Reviewing a minibinder for a Bacillus DUF4183 protein

The target's only cysteine sits on a strand, close to an isoleucine, a leucine and a glutamate. This site belongs to a DUF4183 domain-containing protein from the Bacillus cereus group, and a 94-residue minibinder faces it with two helices. All structures and binding effects here are computed, and none is measured in a laboratory.

Target sequence: MKKRNIQHINNASHLQSIGPTFPPFVTPHPRILKSDNLIYFALGNGKKMVFTNSDAIPQLSTSKILSSQEYSYANLFINGFLQPTVLYTIEKGCLILLTNEAPSVNVPVMLQFIVNYI

Starting binder: DSEDILEILKHIIKKLEKLLKKKGTKEKKRKIIKILFNLAKYIEEKGNNKALKKIFKKVIKLLKKFKKNPDKKYIEELIKILKQAEKYFEKYEN

Computed backbone of the complex, before any changes:
């Protein structure tokens, strides 16, 4: 909810109006930061530990696998569960899993790239 | 696919060269070794080229030796072999 918290500036003080007053603090409205939410979506096959751009399901993907210079942060979901970053690495065009087991057949493997603009 | 793998190899070679120049932490070495091991298995299992499969079988053997004895000589050998694989991928692209 974006609400302009513009207050009239008054010279009245909380200290009984004997000198200059402080205006009420105007808290800025929270700004909605422009961000892209990009998705690479693929499926496990029970053996695959390396996923490339060619593994993407095009109908469910809005992005290739980006390099670290192309996003602000990334999340990996396997079967809907967020993976700790120590269990994978992302290189341009390649997701390399460091888990003990490969995702099972038809298990969703989803990379979410968040790109924040300043 | 082979263009994506070439770029990954270039990146891994750079990381290994950085490890040679610095006393890398045990954890940095472990991470790059696991990354390379999984990539090497992928290429060895899914690759269509017998020569590349042989190269990455050697990479896997070197990685196992390095895991047992983290000597920088194995990193030097890995860089040599990976640069040979890099040239092989570039030759196939052209």
């Amino acid at each position: 909810m974006k609400k302009r918290n513009i207050q009239h500036i008054n010279n009245a003080s909380h200290l009984q109006s004997i000198g200059p007053t402080f205006p009420p603090f105007v808290t800025p409205h929270p700004r909605i930061l422009k961000s892209d939410n990009l998705i690479y979506f693929a499926l496990g096959n029970g053996k695959k530990m390396v996923f490339t751009n060619s593994d993407a399901i095009p109908q469910l993907s809005t992005s290739k696998i980006l390099s670290s210079q192309e996003y602000s942060y990334a999340n990996l979901f396997i079967n809907g569960f967020l993976q700790p970053t120590v269990l994978y690495t992302i290189e341009k065009g390649c997701l390399i899993l460091l888990t003990n087991e490969a995702p099972s057949v038809n298990v969703p493997v989803m990379l979410q790239f968040i790109v924040n603009y300043i | 696919d082979s263009e994506d793998i070439l770029e990954i190899l270039k990146h891994i070679i750079k990381k290994l060269e950085k490890l040679l120049k610095k006393k890398g932490t045990k954890e940095k070495k472990r991470k790059i070794i696991k990354i390379l091991f999984n990539l090497a298995k992928y290429i060895e299992e899914k690759g269509n080229n017998k020569a590349l499969k042989k190269i990455f079988k050697k990479v896997i053997k070197l990685l196992k030796k390095f895991k047992k004895n983290p000597d920088k000589k194995y990193i030097e050998e890995l860089i040599k072999i990976l640069k040979q694989a890099e040239k092989y991928f570039e030759k196939y692209e052209n």

Every substitution is in the binder, and each design is built from and compared with the best design so far, initially the starting binder.

The first design combines K15I and K31N. Lys15, on helix 1, forms a salt bridge with target Glu91, and Lys31, on helix 2, rests against target Leu98. Predicted binding goes down, and no reliable pose emerges. Isoleucine cannot pair with a carboxylate and asparagine has less reach than lysine, so either could be responsible.

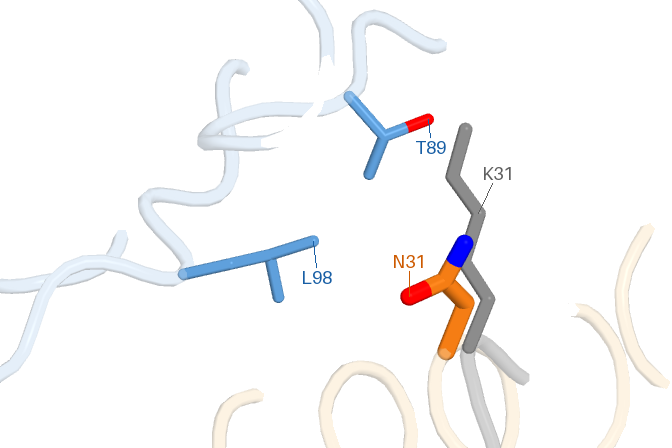
K31N near target Thr89 and Leu98, with the old side chain gray, the new one orange and target residues blue. Here and below, any dashes link polar atoms that lie close in one sampled model; the text follows the consensus of the predictions, so the two can differ.

D4Q removes a charge from helix 1, where Asp4 grazes target Thr52, Asn53 and Gly93. The substitution reduces predicted binding and leaves the binder's placement uncertain. Such faint contacts do not explain the loss.

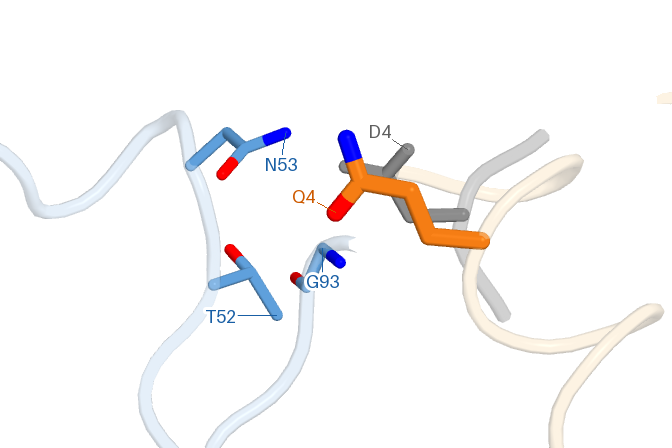
D4Q beside target Thr52, Asn53 and Gly93.

Y42R and K46R put two arginines on helix 2. Tyr42 lies against target Val50, while Lys46 has no consistent partner. Predicted affinity falls, with no dependable pose. A charged group may suit the valine poorly, though the two effects cannot be separated.

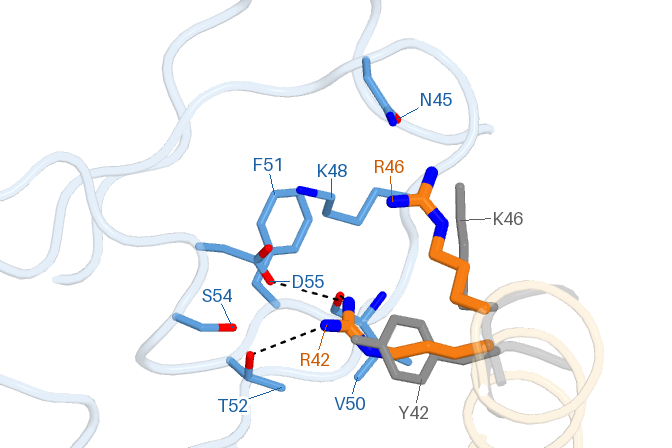
Y42R and K46R near target Lys48, Val50, Thr52 and Asp55.

K31F puts an aromatic ring where Lys31 meets target Leu98. The modelled association is weaker and its geometry unresolved. A hydrophobic neighbor is apparently not reason enough to give up a flexible, charged side chain.

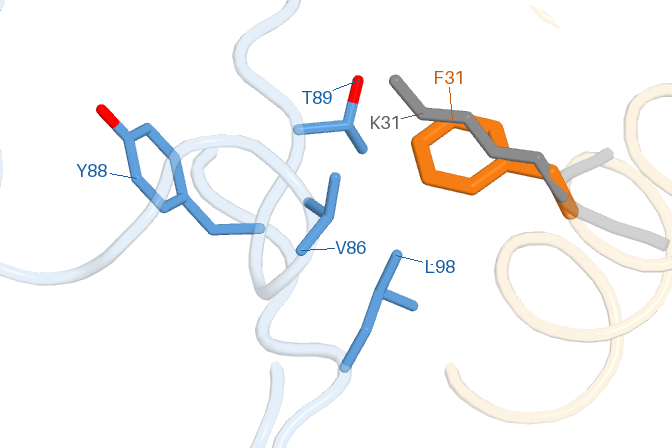
K31F among target Val86, Tyr88, Thr89 and Leu98.

Y42L replaces the ring on target Val50 with a branched aliphatic group. The complex is expected to form less readily, and no pose is trustworthy. Leucine is a natural partner for valine, so a flat ring or a polar group may matter here.

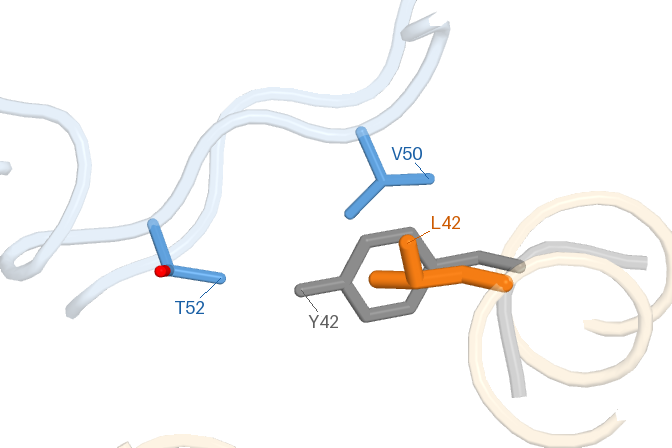
Y42L beside target Val50 and Thr52.

N38P alters helix 2 where Asn38 hydrogen-bonds to the backbone of target Leu97. The calculation suggests poorer binding, without a settled pose. Proline cannot donate that bond and probably distorts the helix too.

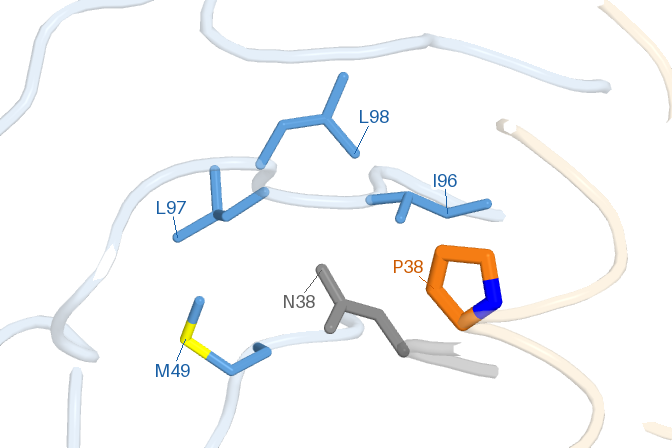
N38P near target Met49, Ile96, Leu97 and Leu98.

I35L and Y42W change Ile35, which contacts target Thr89 and Leu98, and Tyr42, which covers target Val50. Predicted binding is down, and the binder cannot be placed with confidence. Either the reshaped aliphatic group or the larger ring might fit badly.

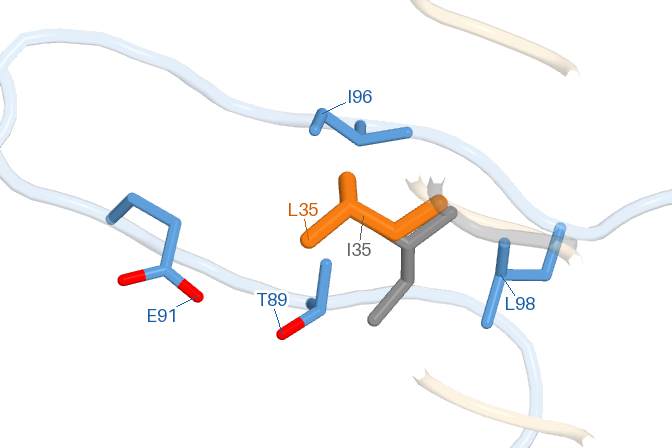
I35L laid onto the earlier design's pose, with target Thr89, Glu91, Ile96 and Leu98.

Y42H gives the Tyr42 position, over target Val50, a smaller ring. This boosts predicted binding, and the best design so far now carries His42. Histidine still touches Val50, so the contacts do not explain the gain, although a compact polar ring may fit more easily.

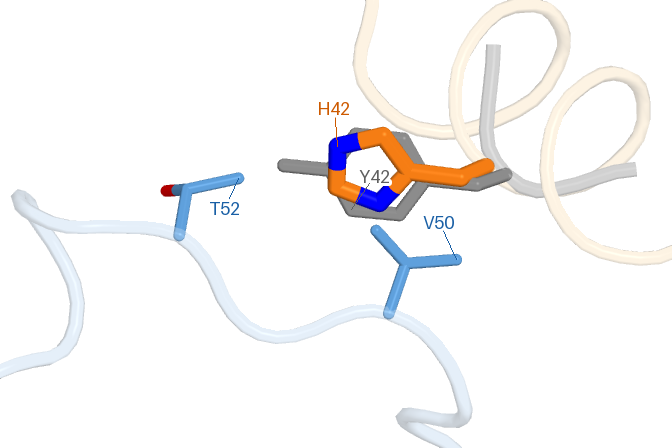
Y42H beside target Val50 and Thr52.

K31Q replaces the lysine on target Leu98 with a neutral amide. Computed affinity falls. Gln31 only brushes Leu98, which suggests that lysine's length, and perhaps its charge, is useful.

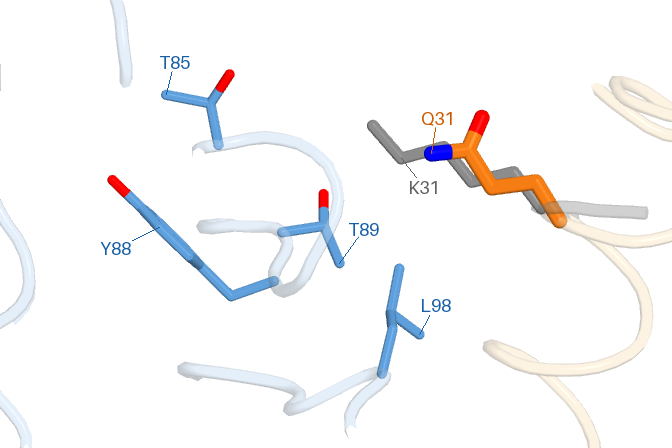
K31Q near target Thr85, Tyr88, Thr89 and Leu98.

K34F changes a helix 2 lysine that both leans on target Leu98 and hydrogen-bonds to its backbone. Predicted binding is much weaker, with no credible pose. Phenylalanine offers nonpolar surface but no side-chain donor, a likely cause of the loss.

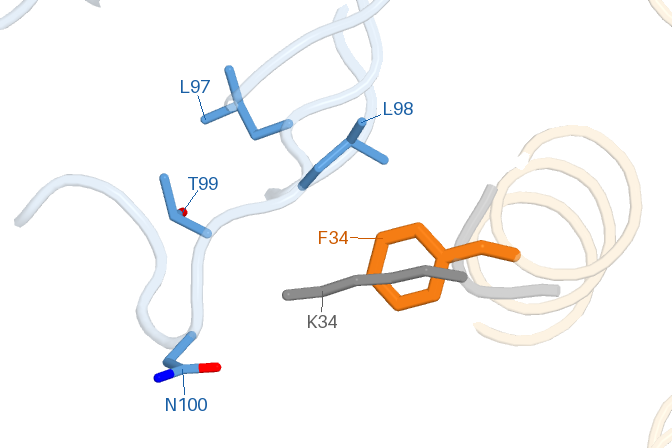
K34F beside target Leu97, Leu98, Thr99 and Asn100.

H11S and L39Y alter one residue on each helix. His11 scarcely reaches target Glu91, and Leu39 makes only glancing contact with target Val50. The complex is predicted to form far more readily, and both substitutions are kept. Ser11 hydrogen-bonds to Glu91, the Lys15 salt bridge to Glu91 returns after being absent from the best design so far, and Tyr39 settles against target Cys94 and Ile96. Serine may make room around the glutamate while tyrosine covers the nonpolar patch, but their shares of the gain are unknown.

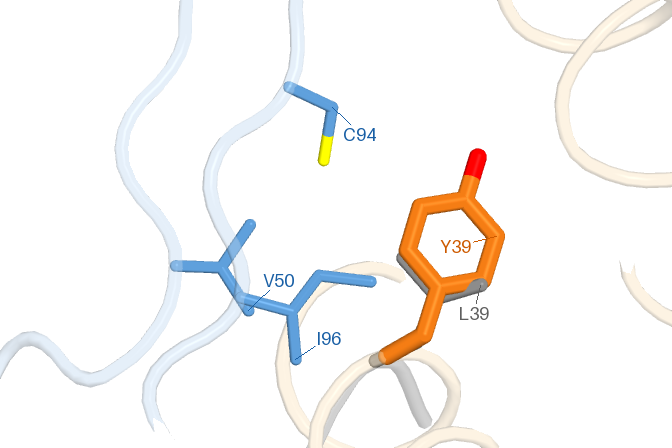
L39Y with target Val50, Cys94 and Ile96.

K34V and I35Y change neighbors on helix 2: Lys34, bonded to the backbone of target Leu98, and Ile35, against target Thr89 and Leu98. The model suggests far poorer binding. Val34 still touches Leu98 but loses the hydrogen bond. Tyr35 contacts target Ile96 and bonds to Glu91, and binder Asn38 gains contact with target Met49, but the Lys15 salt bridge disappears. The new contacts seem poor compensation for the polar links lost, though neither substitution can be blamed alone.

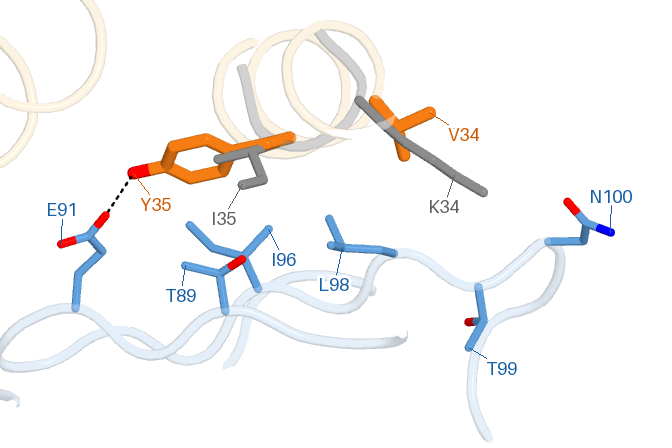
I35Y and K34V near target Thr89, Glu91, Ile96 and Leu98.

I35M puts an unbranched side chain where Ile35 meets target Thr89 and Leu98. Predicted binding goes up, and the substitution is carried forward. Met35 lies against Thr89 and Ile96. Binder Lys31 now touches target Val86 and hydrogen-bonds to the backbones of Thr85 and Tyr88, while binder Lys46 no longer sits near the like charge of target Lys48. Methionine's flexibility may let the helix seat better.

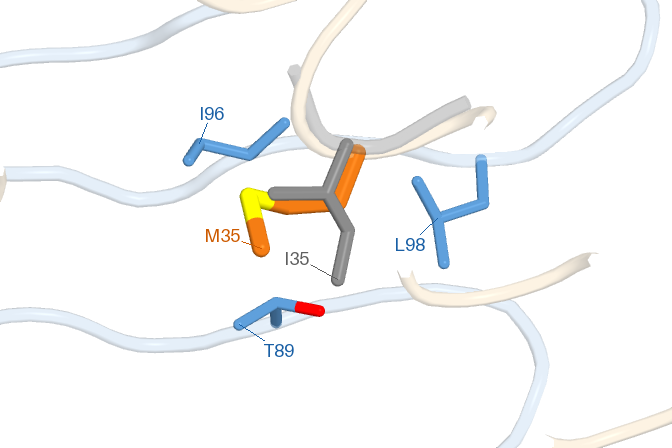
I35M among target Thr89, Ile96 and Leu98.

E7D and Y39D replace Glu7, on helix 1 against target Lys92, and Tyr39, against target Cys94 and Ile96. Together they sharply reduce predicted binding, and no clear pose remains. A carboxylate on that nonpolar patch is probably costly, although shortening Glu7 may also contribute.

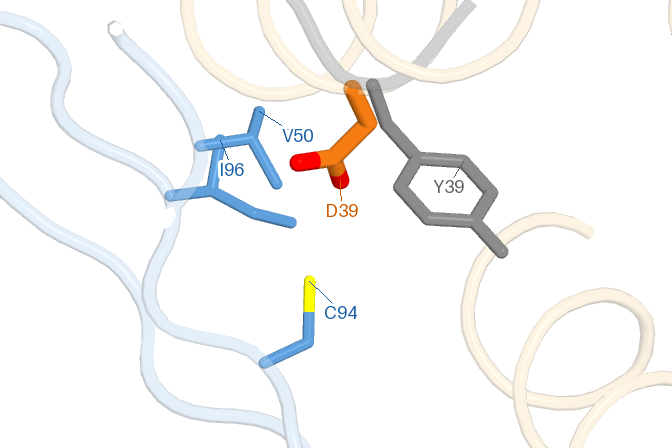
Y39D laid onto the earlier design's pose, with target Val50, Cys94 and Ile96.

Y39I trades the ring on target Cys94 and Ile96 for a smaller hydrophobic group. Predicted affinity falls steeply. Ile39 touches Val50 and Ile96 but misses Cys94. Binder Glu7 also loses target Lys92, and binder Lys31 loses Thr85 and Val86. This isolates the value of Tyr39, whose reach appears to help position the whole binder.

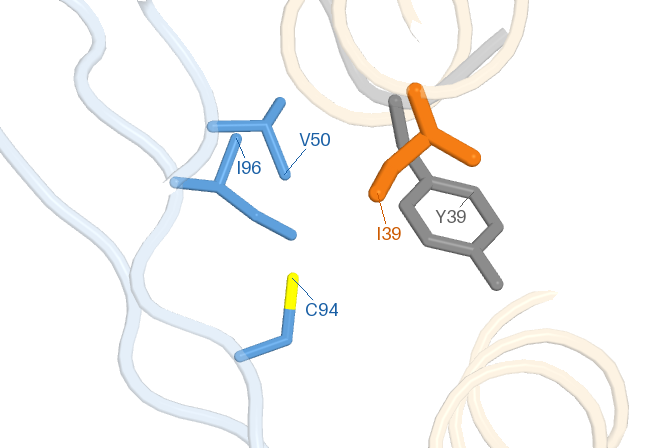
Y39I with target Val50, Cys94 and Ile96.

K31R and H42Y change Lys31, which bonds to the backbones of target Thr85 and Tyr88 and touches Val86 and Leu98, along with His42, on target Val50. Predicted binding is about as strong as in the best design so far, which stays in place. Arg31 keeps the packing but loses both hydrogen bonds, while Tyr42 contacts Thr52 as well as Val50. The effects may cancel or both be small, so histidine's earlier advantage need not hold in this setting.

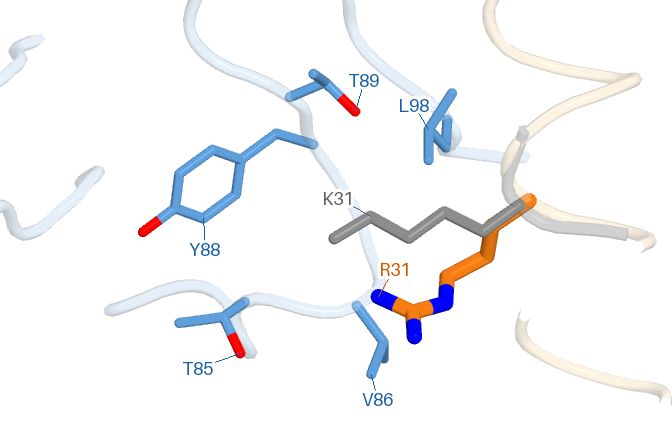
K31R near target Thr85, Val86, Tyr88, Thr89 and Leu98.

The best design overall carries H11S, I35M, L39Y and Y42H. It is predicted to bind far better than the starting binder, with a confidently modelled interface.

Final binder: DSEDILEILKSIIKKLEKLLKKKGTKEKKRKIIKMLFNYAKHIEEKGNNKALKKIFKKVIKLLKKFKKNPDKKYIEELIKILKQAEKYFEKYEN

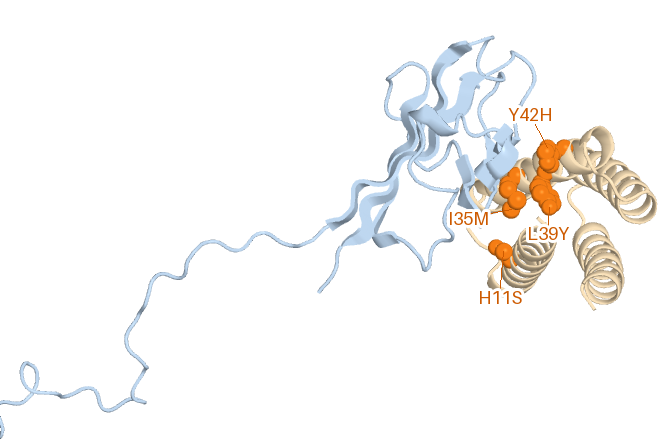
The final complex, with the target pale blue, the binder pale orange and side chains that differ from the start as orange spheres.

The predictions favor a binder that covers the target's nonpolar strand residues and surrounds them with polar anchors. On helix 2, that means tyrosine at 39 spanning target Cys94 and Ile96, flexible methionine at 35 against Thr89 and Ile96, and a ring at 42 on Val50, with histidine ahead of tyrosine in the one direct comparison. Binder Lys31, Lys34 and Asn38 supply hydrogen bonds to the target backbone at Thr85 and Tyr88, Leu98, and Leu97, respectively. On helix 1, Ser11 and Lys15 hold target Glu91, Ile8 lies against Glu91 and Cys94, and Asp4 and Glu7 meet Lys92.

The predictions disfavor shorter or aromatic replacements for Lys31, hydrophobic replacements for Lys34, proline at 38, smaller side chains at 39, leucine at 42 and glutamine at 4. Above all, they argue against trading the lysines beside target Leu98 for hydrophobic residues merely because their neighbor is a leucine.